Side-chain replacements in a minibinder against PsbP domain-containing protein 6

The target was the chloroplastic PsbP domain-containing protein 6 of Arabidopsis thaliana.

Target sequence: REVEVGSYLPLSPSDPSFVLFKAKPSDTPALRAGNVQPYQFVLPPNWKQLRIANILSGNYCQPKCAEPWIEVKFENEKQGKVQVVASPLIRLTNKPNATIEDLGEPEKVIASLGPFVTGNSYDSDELLKTSIEKIGDQTYYKYVLETPFALTGSHNLAKATAKGSTVVLFVVSATEKQWQSSQKTLEAILDSFQL

Starting minibinder: QRLNLTAEELDQIAKQMRENLEQYRRDLERNGEFGREERERFERLKRAARRFARDLMRAWREQQ

Predicted structure:
Amino acid sequence: REVEVGSYLPLSPSDPSFVLFKAKPSDTPALRAGNVQPYQFVLPPNWKQLRIANILSGNYCQPKCAEPWIEVKFENEKQGKVQVVASPLIRLTNKPNATIEDLGEPEKVIASLGPFVTGNSYDSDELLKTSIEKIGDQTYYKYVLETPFALTGSHNLAKATAKGSTVVLFVVSATEKQWQSSQKTLEAILDSFQL
Amino acid sequence: QRLNLTAEELDQIAKQMRENLEQYRRDLERNGEFGREERERFERLKRAARRFARDLMRAWREQQ
């Protein structure tokens, strides 16, 4: 029985129609271990946080995970869902402390991360748009995907970055029904993601 | 001719196509008929079905 996030999260300073989620060390094993930097993003206040099964959370493998894990998930039945996925950097490169640019062009990076956007397989034909965003000194790759077979939904937006020993992937997903009513809201959620 | 589908129906068509492919794969595995050649053929079929579903989704959206 999850509670709506608006009951416990503060209003976003930039837009009071959203609340702000700022991750803190007590939220996940990886944050507590210092293996992922605190991330933040906004949510509509009527969304709910989902529990993460222990096998998916990376709890068993901190501080030295070999495979990606799920940090947090939130959803609203009518609008869509989001999740933060973290991957060990060493899964993608031998270069220590590589930046997202060091991993390659946006299209190459999403080919490696795409299954974690869709929950199943990824096909490069499903990639509609890439863009690059800088917030402060941190670079993010942004993606628009149309993914009819994805377990997450037929529409996926993703934002990825690398810092320290970890690649962080923020995924915003919707069915076509959810997308028709909520596209602008979902785009705003994606754009709010930063470390 | 317009595609006479709702967004929910479009979502259901894609879901049903994906589930049918997975059931077919499970049937082959159960019968011991899922070797390397069959896995490669199945992956080609899945890619073609995914592309068809994406093309359907795009045609539908262009009419909305």

All structures and effects described here were obtained by computation, and none was measured in an experiment.

In the first step, A7W/R51K/A53L in the binder was predicted to weaken binding relative to the starting design. On helix 2, R51 had formed a salt bridge with target D125, whereas the shorter lysine found no lasting partner. On helix 1, W7 lay against target K177 and Q180 instead of E176 and K177. L53 kept the alanine's contacts with target P148 and F149, but neighboring binder R54 no longer rested on target D125 and P148. The lost salt bridge was a plausible cost, though it was not tested separately.

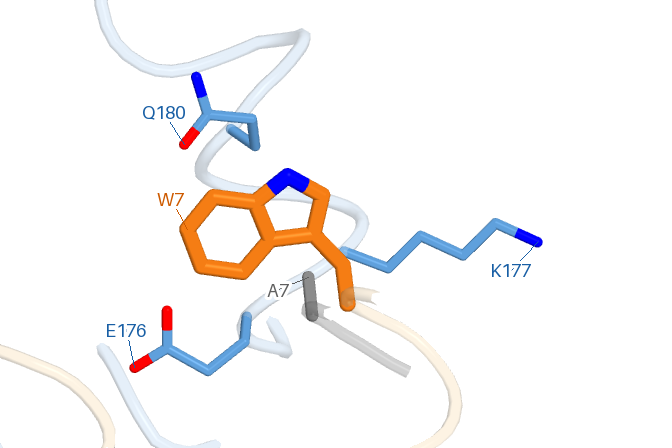
A7W beside target E176, K177 and Q180, with the old side chain in gray, the new one in orange and target residues in blue. Dashes in these pictures mark polar contacts in a single prediction; only those that persist from model to model count as bonds in the text.

Predicted binding under A7R/D11T/R50D was severely impaired, and the binder could not be placed reliably. In the starting design, D11 had hydrogen-bonded to the backbone of target E176 and K177, while R50 had engaged target S121 and formed a salt bridge with D123. An aspartate at position 50 would face the acidic D123 and E126, making repulsion a reasonable inference, although the helix 1 replacements may also have contributed.

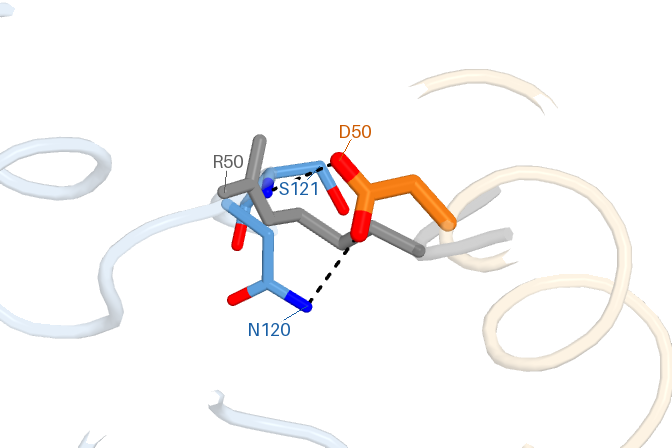
R50D with target N120 and S121, the old binder superimposed on the new pose.

Modeling suggested that D11A/A14V/R18I, versus the starting design, greatly loosened binding. Again no dependable complex emerged. Binder A14 had touched target P148, and R18 had lain along target F149 and L151 while hydrogen-bonding to the F149 backbone. Nonpolar side chains at positions 11 and 18 cannot make hydrogen bonds, which may account for the loss.

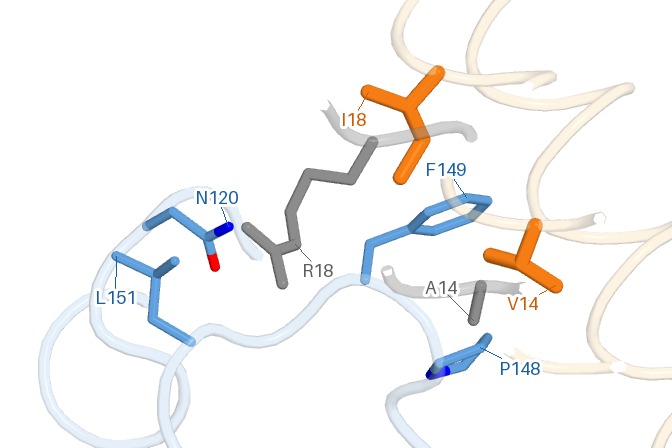
R18I and A14V with target N120, P148, F149 and L151.

A7Y/R47N/R50K in the binder was computed to weaken binding sharply. Y7 gained a hydrogen bond to target Q180, and position 47 only grazed target D123 both before and after. K50 retained the salt bridge to D123 and the contact with F149, but lacked the arginine's hydrogen bond to target S121 and its contact with E126. Binder R54 also lost its hydrogen bond to the target D125 backbone. Arginine's broad guanidinium group can reach more partners than lysine's amine, so a thinner polar network on helix 2 was one possible cause.

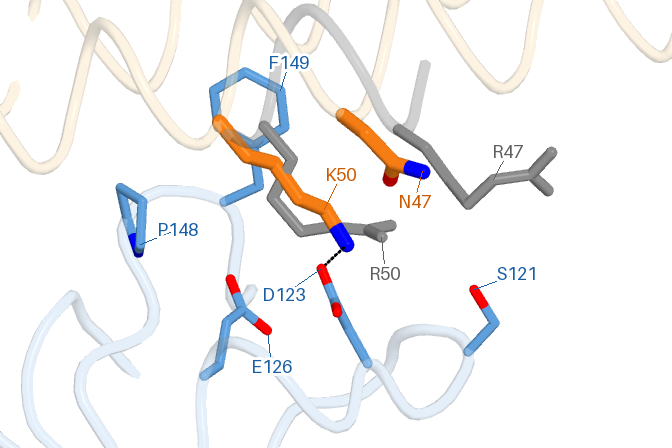
R50K and R47N with target S121, D123, E126, P148 and F149.

Binding under E8M/R58W/R61S was predicted to be impaired, leaving the starting design as the current lead. M8 still touched target K177 but could not pair with its charge, and W58 offered target E146 a hydrogen bond in place of a salt bridge. R61 had bridged target E146 and E176 and lain against H155, whereas the short serine made no persistent contact. Each replacement removed a complementary charge, and a new salt bridge between binder R47 and target D123 apparently did not compensate.

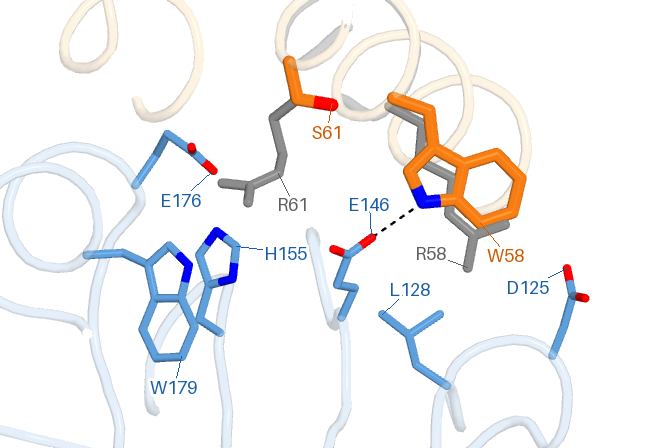
R58W and R61S among target residues including E146, H155 and E176.

The modeled complex suggested that F42Y/K46E/A48E tightened binding, and this design became the current lead. Positions 42 and 48 had no sustained contact with the target in either form. K46 had only brushed target S121 and F149, while E46 settled against F149. Binder R54 gained salt bridges to target D123 and E126 and gave up its hydrogen bond to the D125 backbone, as R50 lost its bridge to D123. The benefit may have come indirectly, through rearranged arginines, but could not be assigned to any one replacement.

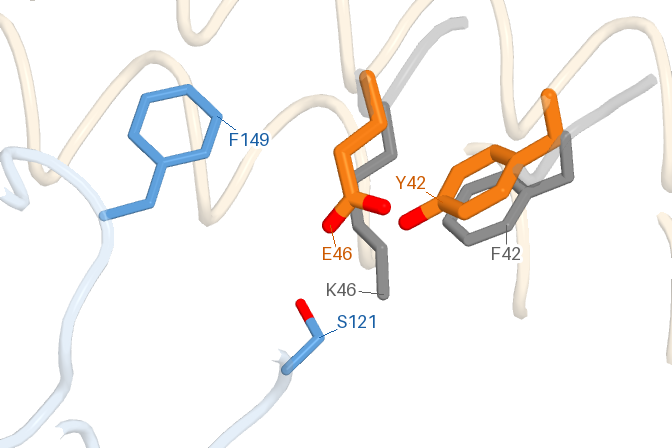
K46E and F42Y with target S121 and F149.

On its own, A49G in the binder was predicted to weaken binding relative to this new lead. The alanine methyl group had rested against target F149, which glycine scarcely reached. Losing that small hydrophobic contact could explain the result in this background, as could glycine's low preference for helices.

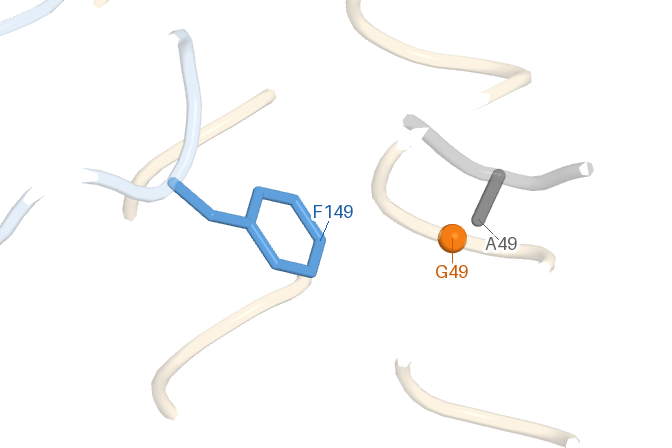
A49G with target F149.

Computed binding under M17Y/L21S/W60N was heavily impaired. Binder M17 and L21 had both lain against target F149. Y17 maintained the contact, but the small, polar S21 nearly lost it. Near the end of helix 2, N60 did not reproduce the tryptophan's contacts with target E176 and Q180, and binder R54 lost its salt bridge to target D123. Reduced surface coverage at separate parts of the interface probably contributed to the decline.

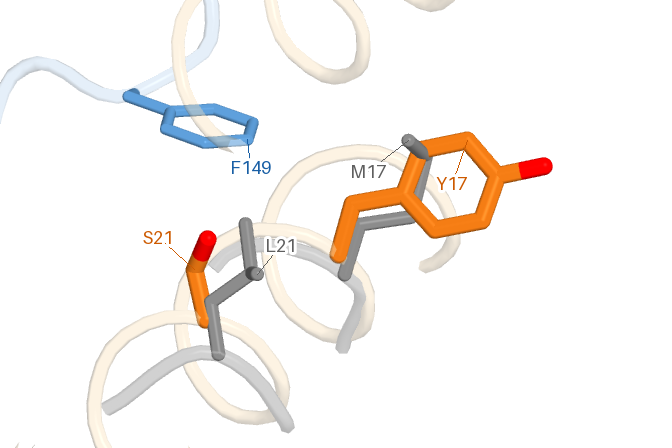
M17Y and L21S with target F149.

Modeling indicated that D11Y alone, versus the current lead, greatly loosened binding, leaving no trustworthy bound arrangement. D11 had sat against target T175 and hydrogen-bonded to the backbone of E176 and K177, at the start of a target helix. Backbone amides are exposed at such a site and suit a small, negatively charged acceptor. A bulky, neutral tyrosine presumably could not cap the helix in the same way. This step isolated position 11 as sensitive, and suggested that its replacement had also mattered in the second and third steps.

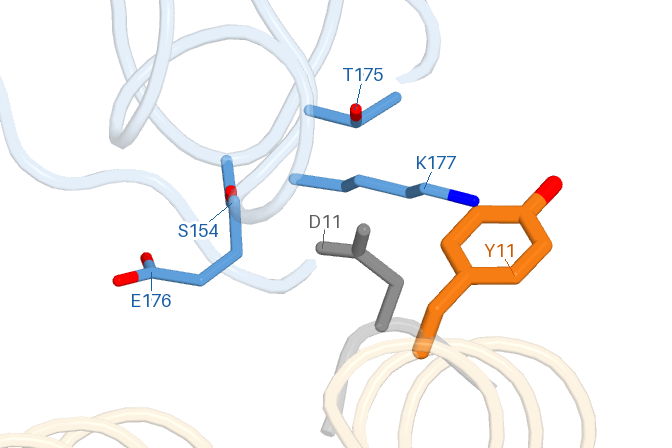
D11Y with target S154, T175, E176 and K177.

D11Y/R58I/W60R in the binder was also predicted to weaken binding drastically, with no reliable placement on the target. Beyond the aspartate, it removed the arginine that had paired with target E146 and the indole that had covered target E176 and Q180. Because D11Y had been so damaging alone, little could be concluded about the accompanying replacements.

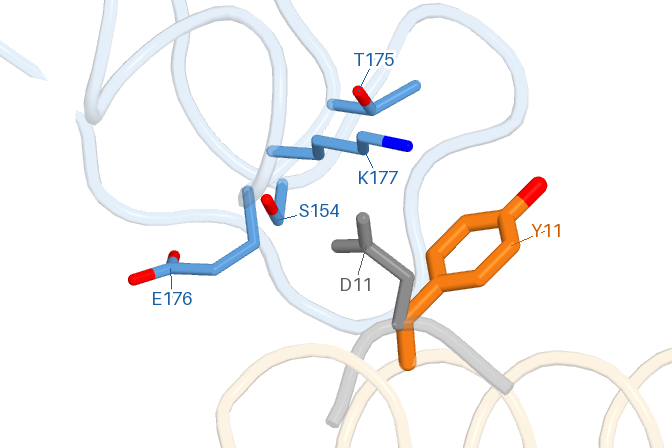
D11Y within the triple replacement, with target S154, T175, E176 and K177.

Binding under E46R/A49G/A59I was predicted to be improved, and all three replacements were carried forward. R46 stayed against target F149 and added a hydrogen bond to S121. Binder R50 gave up its bonds to target S121 and E126 for salt bridges to D123 and D125, and D11 gained a hydrogen bond to target T175. G49 again hardly met F149, and I59 had no regular target contact. Since A49G alone had been unfavorable, the gain likely arose from its companions, with R46 offering the more direct structural explanation.

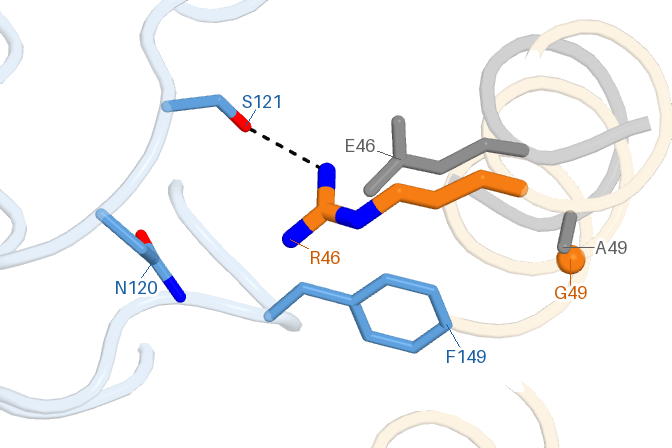
E46R and A49G with target N120, S121 and F149.

The modeled complex suggested that A7D/R50N/A53I loosened binding substantially compared with the updated lead. N50 hydrogen-bonded to target E126 and still touched P148 and F149, but its neutral amide could not sustain the salt bridges to D123 and D125. D7 added a contact with target Q180, I53 remained on P148, and binder R18 lost its hydrogen bond to the F149 backbone. Removing a positive charge from opposite the acidic patch was a likely contributor.

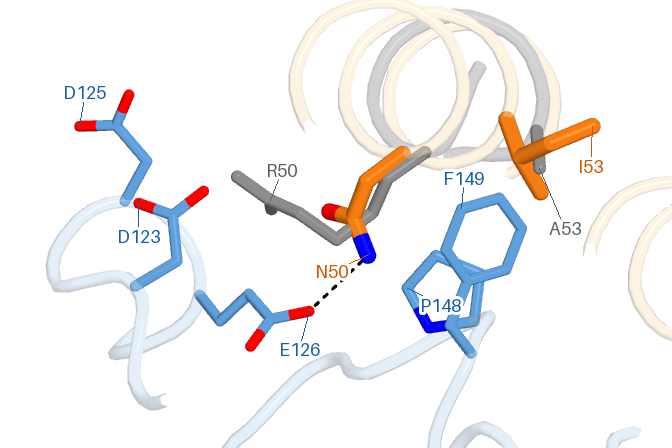
R50N and A53I with target D123, D125, E126, P148 and F149.

N31A in the binder was predicted to strengthen binding slightly and was retained in the current lead. Neither side chain at this helix 1 position engaged the target consistently, so the contacts did not explain the gain. Alanine's greater helix preference was one possibility.

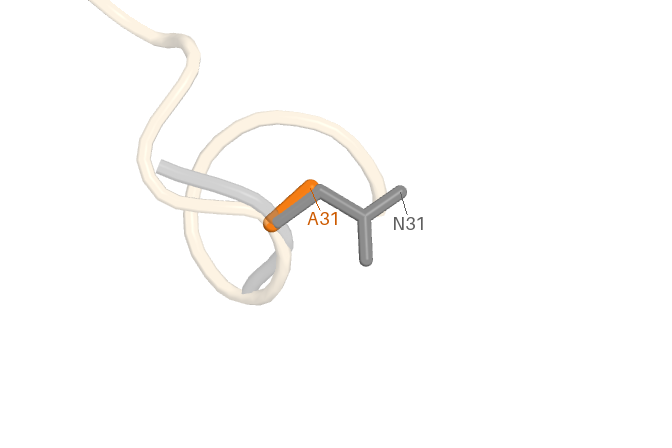
N31A, with no target residue near enough to be drawn.

Predicted binding under E40R/R46Y/G49A was essentially preserved, and the current lead was kept. Position 40 stayed out of contact. Y46 lay against target F149 as arginine had, but hydrogen-bonded to N120 instead of S121. A49 recovered its contact with F149, while binder L21 lost its own and R18 lost its bond to the F149 backbone. These gains and losses may have roughly canceled.

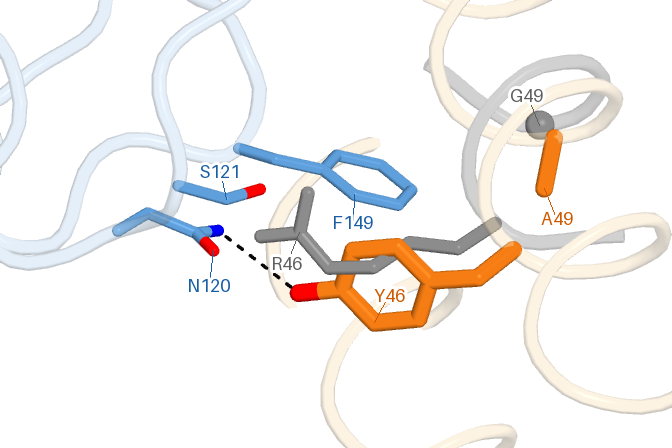
R46Y and G49A with target N120, S121 and F149.

The modeled complex suggested that K15I/N20A/R46Y made little difference to binding, and it was not adopted. Binder positions 15 and 20 formed no stable target contacts, and Y46 again met target F149 and N120. Binder R50 lost its salt bridge to target D123, while R18 gained a hydrogen bond to the target A150 backbone. Together with the preceding step, this implied that tyrosine could stand in for arginine at position 46.

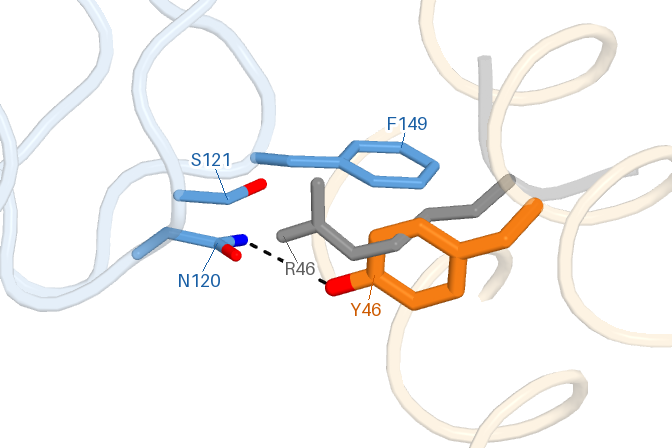
R46Y with target N120, S121 and F149.

The best design overall carried N31A/F42Y/K46R/A48E/A49G/A59I relative to the start. It was predicted to bind far better than the starting design, and its interface was modeled with confidence.

Final minibinder: QRLNLTAEELDQIAKQMRENLEQYRRDLERAGEFGREERERYERLRREGRRFARDLMRIWREQQ

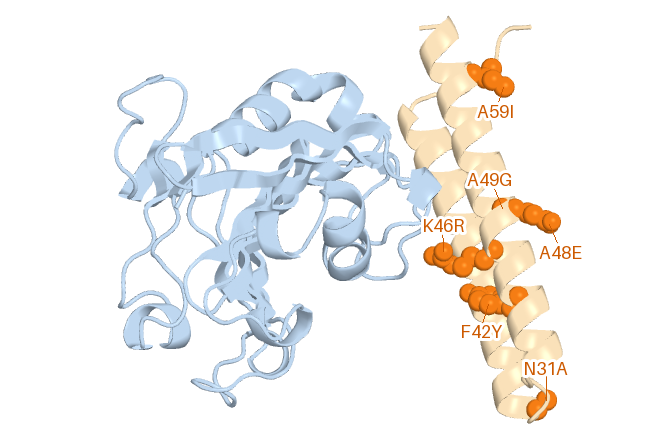
The whole final complex, with the target in pale blue, the binder in pale orange and side chains that differ from the start as orange spheres.

Taken together, the predictions favored a binder that kept its original anchors and changed at the margins of the interface or outside it. The clearest requirement was at binder position 11, where a small acidic side chain met the backbone of target E176 and K177. Target F149 was best accommodated by hydrophobic M17 and L21 together with the long side chains of R18 and R50, with arginine or tyrosine at position 46 adding contact and a hydrogen bond. The acidic target residues D123, D125 and E126 favored arginines on helix 2, notably R50, supported by R47, R51 and R54. Binder R58 and R61 extended this charge matching to target E146 and E176, E8 paired with target K177, and W60 supplied a broad aromatic face for target E176 and Q180.

The predictions disfavored designs that replaced binder D11 or R50, stripped away salt bridges, or shrank L21 and W60 to small polar residues. Larger side chains at positions 7 and 53 appeared only in poorer designs, and glycine at 49 was a cost when introduced alone. Apart from D11Y and A49G, these cautions rested on combined replacements and were less certain for any individual position.